Researcher: Our target is a DUF4440 domain-containing protein from Bacillales: MTFHFNEAVNDVEDKQLEEHILLLEKQVMEYDYQKLSSLLAEDFREFGNSGTKYTKQDQLDSVINKNSPKHNNRFSVTEFKVNMLSPDVVLATYKTLRERDLKQSLRSSIWQNNGERWQMTFHQGTPTS

The starting binder is a nanobody: QVQLVESGGGLVQPGGSLRLSCAASGFKLIIDETNWYRQVPGQGLEWVTSIDYDGKTGYADSVKGRFTVSRDNPKSTVSLQMNSLKPEDTGVYYCMALGDTVNMDDHWGQGTQVTVSS

The predicted pose of the binder on its target:
Amino acid sequence: MTFHFNEAVNDVEDKQLEEHILLLEKQVMEYDYQKLSSLLAEDFREFGNSGTKYTKQDQLDSVINKNSPKHNNRFSVTEFKVNMLSPDVVLATYKTLRERDLKQSLRSSIWQNNGERWQMTFHQGTPTS
Amino acid sequence: QVQLVESGGGLVQPGGSLRLSCAASGFKLIIDETNWYRQVPGQGLEWVTSIDYDGKTGYADSVKGRFTVSRDNPKSTVSLQMNSLKPEDTGVYYCMALGDTVNMDDHWGQGTQVTVSS
């Protein structure tokens, strides 16, 4: 994994949560059906850069039967920050830079702890060029 | 199952035209940015053109003014109009869609043959 963690935190507990959520975000970004299936909530929704809406099943279908090796999914994550909205809900915000064409997006995710694990319930990308 | 399918290739004389299509099949597909590449005999893959979600286009110098890329988002298709074709345009043309979601994964089609020959 080539992500660079570059987020300031206020105390040890906040930093540990932020590092954990960042690890989970990186796992969602892997081409692994089982990890994606376990990390996305059943009611997961995503608004893509294009304005298209996606569900959990849309995401799972996108990773099945890939023709391409993983080498084409290169990007950098910066400005990763977690804000706790409640004891069981966090907002993650960050910026991505796609290395192929240097395009940037602002991204946000909502993660919810269901008592056993954190799952992503929402993701949105907003292109910034 | 998500796949990209290219169509519209064929044999054409120099100076002729072809229109290639790239379509998603199976269900709604991630089409954030689409690229066309070509495999010229004896060469590696060469980037030809792109169109992004904003409709911004890019072209390799060798095809500027002759090729036009366009997109129809409701139909999940991208077209490549190729005019004034030359023998050096011969090759297998592939569409590749960049991911639109959190994992930003690339999707490649199987390719369509374009042959420009007298």
């Amino acid at each position: 994994m080539t992500f660079h963690f570059n987020e300031a935190v206020n105390d040890v507990e906040d930093k540990q949560l932020e590092e954990h959520i960042l690890l989970l975000e990186k796992q969602v970004m892997e081409y692994d059906y089982q990890k994606l299936s376990s990390l996305l909530a059943e009611d997961f929704r995503e608004f893509g850069n294009s304005g298209t809406k996606y569900t959990k099943q849309d995401q799972l279908d996108s990773v099945i039967n890939k023709n391409s090796p993983k080498h084409n999914n290169r990007f950098s994550v910066t400005e990763f920050k977690v804000n706790m909205l409640s004891p069981d809900v966090v907002l993650a915000t960050y910026k991505t830079l796609r290395e192929r064409d240097l395009k940037q997006s602002l991204r946000s995710s909502i993660w919810q702890n269901n008592g056993e694990r954190w799952q992503m319930t929402f993701h949105q990308g907003t292109p910034t060029s | 199952q998500v796949q990209l399918v290219e169509s519209g290739g064929g044999l054409v004389q120099p100076g002729g035209s072809l229109r290639l299509s790239c379509a998603a099949s199976g269900f709604k597909l991630i089409i954030d940015e689409t690229n066309w590449y070509r495999q010229v005999p004896g060469q590696g893959l060469e980037w030809v053109t792109s169109i992004d979600y904003d409709g911004k286009t890019g072209y390799a110098d060798s095809v500027k003014g002759r090729f036009t890329v366009s997109r129809d988002n409701p139909k999940s298709t991208v077209s490549l109009q190729m005019n004034s074709l030359k023998p050096e345009d011969t090759g297998v043309y592939y569409c590749m869609a960049l991911g639109d979601t959190v994992n930003m994964d690339d999707h490649w089609g199987q390719g369509t043959q374009v042959t420009v020959s007298s």

How does it sit?

Modeller: Mostly on its CDR3 loop. Numbering each chain sequentially, binder Asp100 hydrogen-bonds to target Asn49, Ser50 and Tyr54, while binder Val102 rests against target Val28 and His123. In CDR1, Glu33 forms salt bridges with target Arg98 and Lys103. All structures and outcomes here are computed, not measured. Swapped residues are always the binder's, and their contact partners the target's.

Researcher: The first trial is Gly99Leu, where glycine has no steady contact. What happens?

Modeller: Predicted binding is unchanged. Leucine only grazes Ser62, probably burying too little surface to matter.

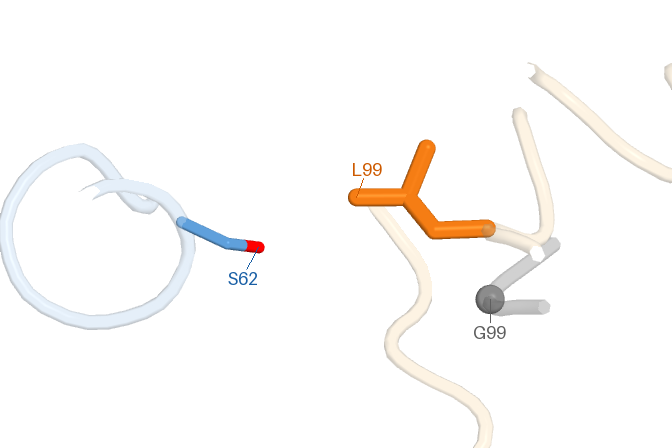
Gly99Leu beside target Ser62, with the old side chain gray, the new one orange and target residues blue. In every panel, a dashed line is a polar contact in that particular model; only those that persist from model to model count as bonds in the text.

Researcher: What about Leu29Val, Tyr53Ile, Asp105Tyr and Asp106Thr together? Leu29 has no steady partner, Tyr53 touches Ser50, Asp105 bonds to Tyr31 and Lys66, and Asp106 brushes Lys66, Ser68 and Asn72.

Modeller: The predicted effect is neutral. The pose shifts: Val29 reaches Tyr54, Tyr105 meets Tyr31 and Ser62, and Thr106's backbone bonds to Tyr31, but Ile53 loses Ser50. Gains and losses may cancel.

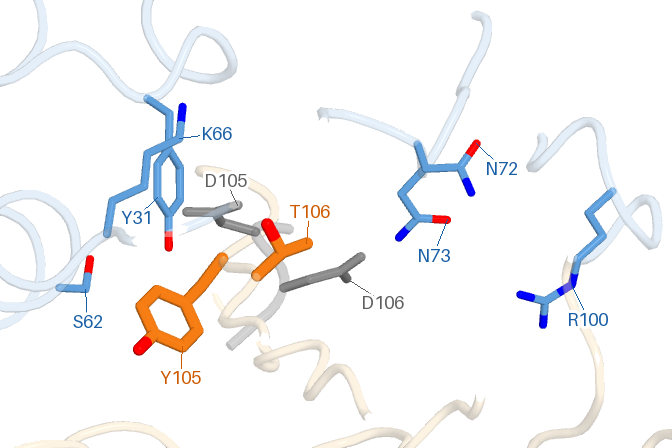
Asp105Tyr and Asp106Thr near target Tyr31, Ser62 and Lys66.

Researcher: And His107Tyr, where histidine lies against Ser62?

Modeller: Predicted binding is unchanged. Tyrosine keeps that contact, so either ring seems to serve.

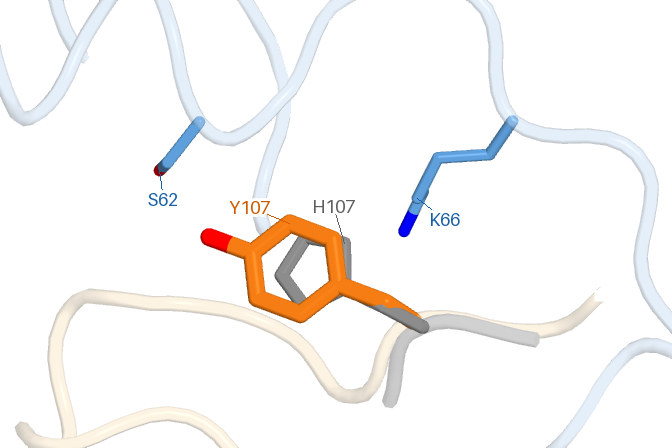
His107Tyr near target Ser62 and Lys66.

Researcher: Take Asp105Tyr alone. Aspartate has a hydrogen bond to Tyr31 and a salt bridge to Lys66.

Modeller: This leaves predicted binding unchanged. Tyrosine lies against Tyr31 with neither bond, suggesting they are dispensable or that packing compensates.

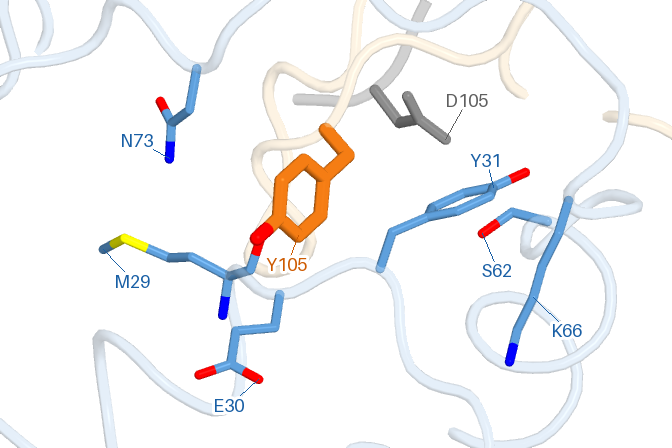
Asp105Tyr near target Tyr31 and Lys66.

Researcher: Next come Ile30Thr, Asp100Tyr, Val102Pro and His107Leu. Ile30 skims Tyr54, Asp100 bonds to Asn49, Ser50 and Tyr54, Val102 touches Val28 and His123 while its backbone bonds to Glu46, and His107 meets Ser62.

Modeller: Predicted binding is greatly reduced, and no reliable pose emerges. Proline cannot donate a backbone hydrogen bond, and tyrosine may crowd aspartate's polar site, but neither swap is isolated.

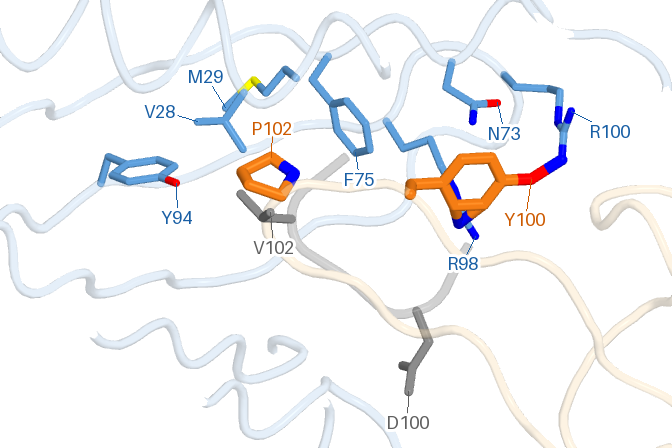
Val102Pro and Asp100Tyr, with target Val28, Phe75 and Arg98.

Researcher: How about Asp100Asn and Val102Asp, at that same polar site and Val28 contact?

Modeller: The predicted effect is negative, and the pose is too uncertain to read contacts from. Removing the charge at 100 could hurt, as could placing one against nonpolar Val28.

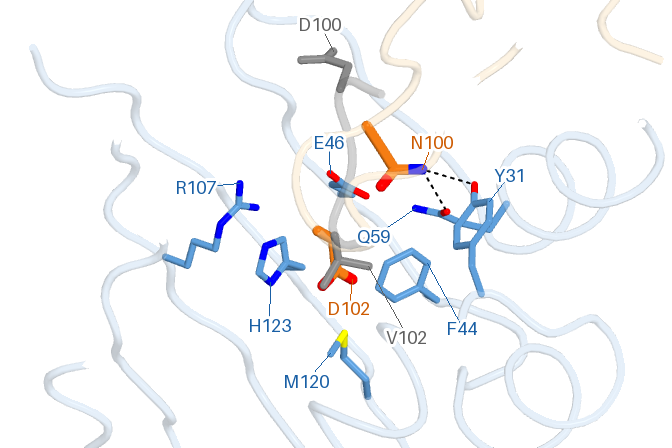
Val102Asp and Asp100Asn, with target Glu46, Arg107 and His123.

Researcher: What does Gly99Arg do, at the glycine without a steady partner?

Modeller: Predicted binding is improved, making this the best design so far. Arginine lies against Tyr54, which leucine did not reach; its length and charge plausibly suit an aromatic ring. Binder Leu29 also gains target Tyr54 and Asp58, though it did that with Gly99Leu too, without benefit.

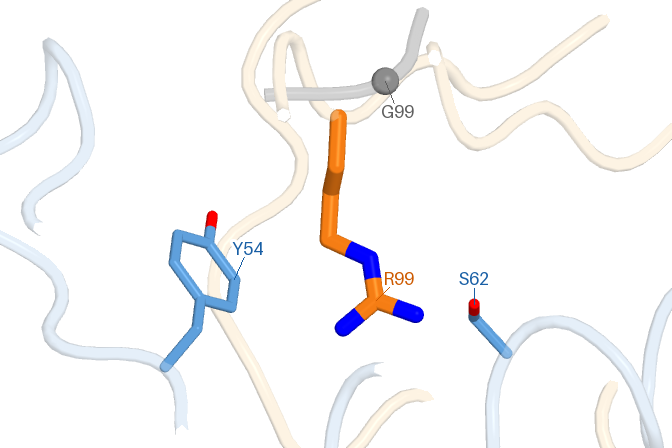
Gly99Arg near target Tyr54 and Ser62.

Researcher: On that design, consider Glu33Ala and Arg99Val. Glu33 now pairs with Arg98 and Arg100, and Arg99 touches Tyr54.

Modeller: The predicted effect is strongly negative. Neither shorter side chain holds a steady contact. Losing the salt bridges and the ring contact probably explains it, in unknown proportions.

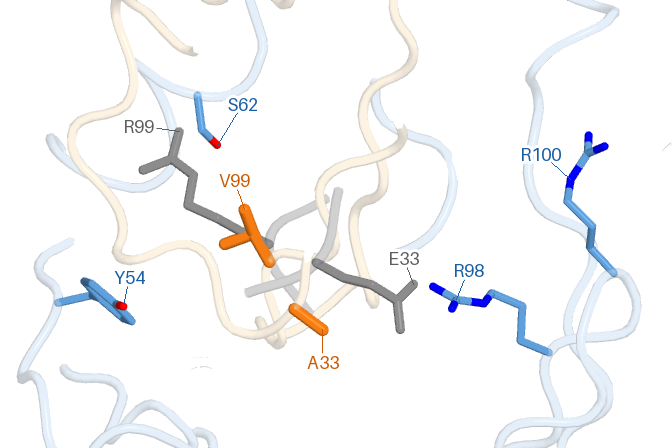
Glu33Ala and Arg99Val near target Tyr54, Arg98 and Arg100.

Researcher: Another trial combines Ile30Gly, Asp32Arg, Asn35Arg and Asp105Tyr. Ile30 brushes Ser50, Thr52 and Tyr54, Asp32 bonds to Ser50, Asn35 bonds to Arg100, and Asp105 touches Ser62.

Modeller: Predicted binding is reduced. The pose moves, with Arg32 bonding to Tyr54 and Tyr105 meeting Tyr31. Arg35 pairs with Asp101 but approaches Arg98 and Lys103, and binder Glu33 loses its bridge to Arg98. Repulsion between positive charges may contribute.

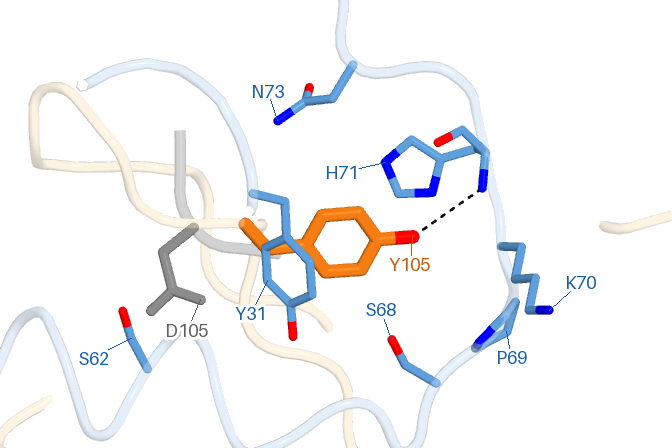
Asp105Tyr near target Tyr31, Ser62 and His71.

Researcher: And Leu98Ser with Thr101Ser? Leu98 just reaches Arg98, while Thr101 sits against Glu46 and Tyr54.

Modeller: Here the predicted effect is negative. Both serines make only glancing contacts. Threonine's methyl group may fill useful space, although losing leucine could matter too.

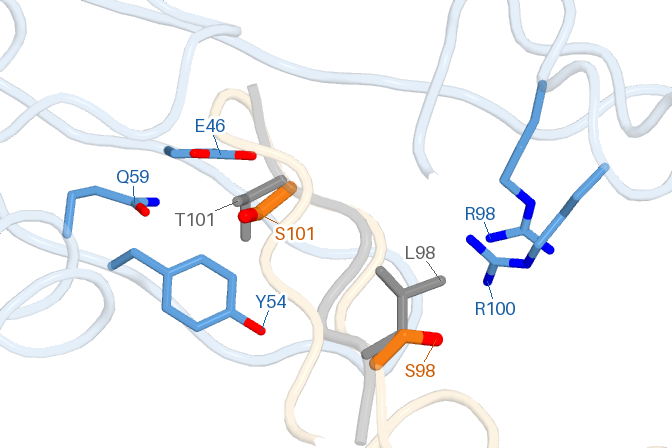
Thr101Ser and Leu98Ser near target Glu46, Tyr54 and Arg98.

Researcher: What about Leu29Phe, Leu98Lys, Arg99Leu and Asp105Ser? Leu29 touches Tyr54 and Asp58, Leu98 grazes Arg98, Arg99 lies on Tyr54, and Asp105 meets Ser62.

Modeller: Predicted binding is sharply reduced. Phe29 adds Asp61 and Ser62, but Leu99 gives up Tyr54, Ser105 makes only faint contact, and Lys98 sits near positive Arg98. Lost packing and repulsion likely outweigh the gain.

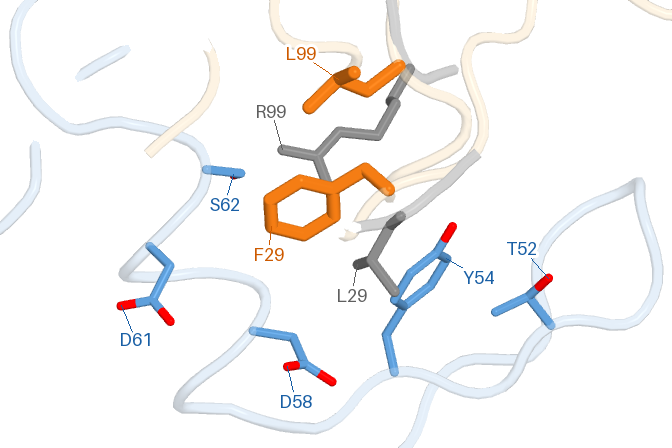
Leu29Phe and Arg99Leu near target Tyr54, Asp58 and Ser62.

Researcher: Then Ile30Pro and Val102Leu? Ile30 has its light contacts around Thr52; Val102 touches Val28, Glu46, Met120 and His123.

Modeller: Predicted binding is unchanged. Pro30 still skims Thr52. Leu102 keeps Val28, Met120, His123 and the backbone bond to Glu46, so this patch appears to accept a larger nonpolar residue.

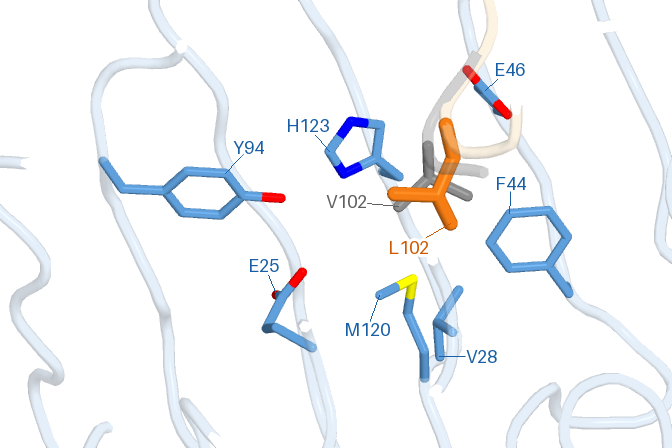
Val102Leu near target Val28, Met120 and His123.

Researcher: Consider Asp105Val with Asp106Glu. Asp105 touches Ser62, and Asp106 forms a salt bridge with Lys66.

Modeller: The predicted effect is positive, and both swaps join the best design so far. Val105 keeps Ser62, while Glu106 trades the bridge for a backbone bond to Tyr31. Valine may be easier to bury than aspartate, but the contacts don't clearly explain the gain.

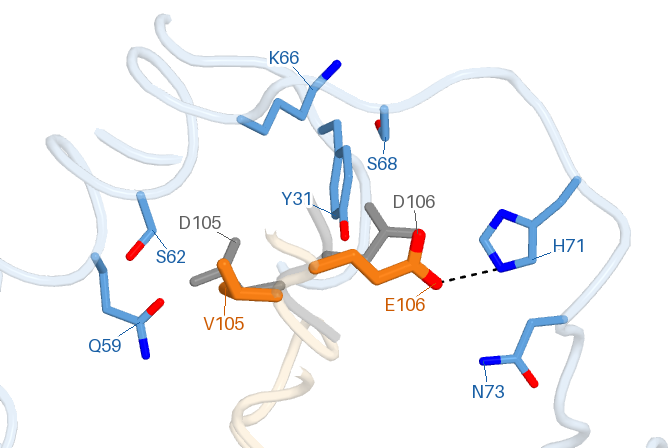
Asp106Glu and Asp105Val near target Tyr31, Ser62 and Lys66.

Researcher: How does Tyr53Glu fare? Tyrosine covers Asn49 and Ser50 and bonds to Asn49's backbone.

Modeller: Predicted binding is reduced. Glutamate retains only Ser50, suggesting that the ring's coverage and hydrogen bond help in this design.

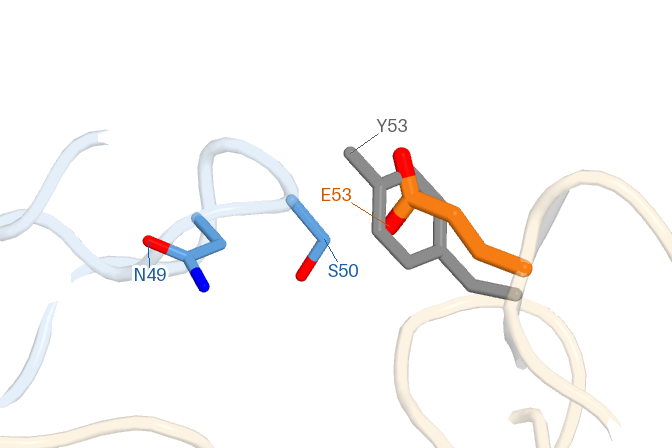
Tyr53Glu near target Asn49 and Ser50.

Researcher: Now Glu33Asp, Asn103Val, Val105Ser and Glu106Phe. Glu33 pairs with Arg98 and Arg100, Asn103 touches Met29, Val105 meets Ser62, and Glu106's backbone bonds to Tyr31.

Modeller: The predicted effect is negative. Val103 finds Leu36 and Gln59, and Phe106 adds packing against Tyr31 and Asn73. However, the shorter Asp33 loses Arg100 and sits near negative Asp101, while Ser105 only brushes Tyr31 and Ser62. Either could be responsible.

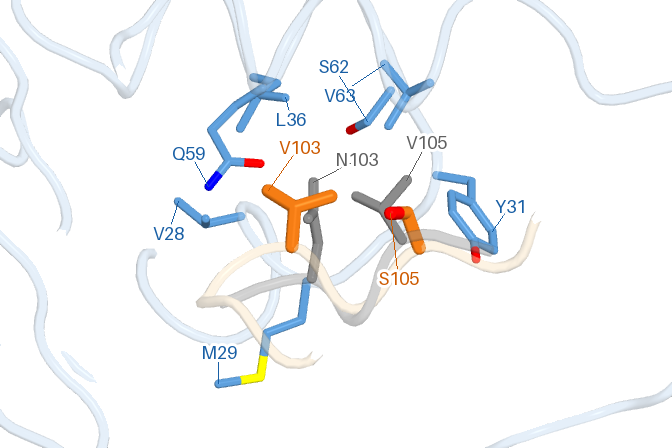
Asn103Val and Val105Ser near target Met29, Leu36 and Ser62.

Researcher: And Ile30Ser, Asn103Pro, Met104Gln and Val105Ile? Ile30 touches Ser50, Asn103 touches Met29, Met104 meets Phe75 with a backbone bond to Tyr31, and Val105 rests on Ser62.

Modeller: Predicted binding is improved, so all four are kept. Ser30 hydrogen-bonds to Ser50, Thr52 and Tyr54, and Pro103 fits against Met29 and Leu36. Gln104 keeps Phe75, and Ile105 keeps Ser62. Binder Arg99 also gains bonds to target Gln59 and Ser62. A hydroxyl among hydroxyls and proline against nonpolar residues both make sense, but the credit cannot be divided.

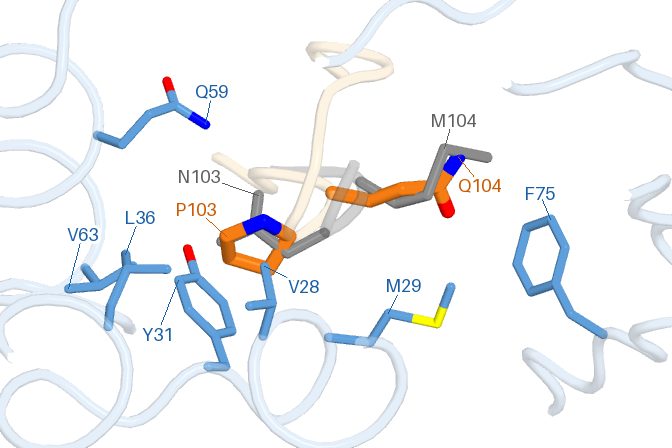
Asn103Pro and Met104Gln near target Met29, Leu36 and Phe75.

Researcher: Which design is best overall?

Modeller: The one from that trial: QVQLVESGGGLVQPGGSLRLSCAASGFKLSIDETNWYRQVPGQGLEWVTSIDYDGKTGYADSVKGRFTVSRDNPKSTVSLQMNSLKPEDTGVYYCMALRDTVPQIEHWGQGTQVTVSS

It carries Ile30Ser, Gly99Arg, Asn103Pro, Met104Gln, Asp105Ile and Asp106Glu. Predicted binding is greatly improved over the start, with moderate confidence in the interface.

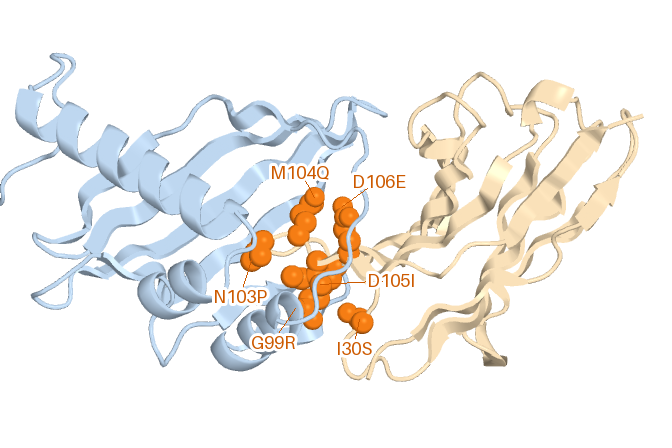
The final complex, target pale blue and binder pale orange, with side chains that differ from the start as orange spheres.

Researcher: What does this target want from a binder?

Modeller: The predictions favor a CDR3 with arginine at 99 against target Tyr54, aspartate at 100 by Asn49 and Arg107, threonine at 101, and valine or leucine at 102 against Val28 and His123. They also favor proline at 103 by Met29 and Leu36, and a branched nonpolar residue at 105 by Ser62. Outside that loop, they favor serine at 30 among the target's hydroxyls, glutamate at 33 facing Arg98, Arg100 and Lys103, and tyrosine at 53 over Asn49.

They argue against positive charges near target Arg98, proline or aspartate at binder position 102, and shorter side chains at 33, 99 or 101. Only the preferences at 53 and 99 rest on single swaps; the others are inferred from combined swaps and modelled contacts.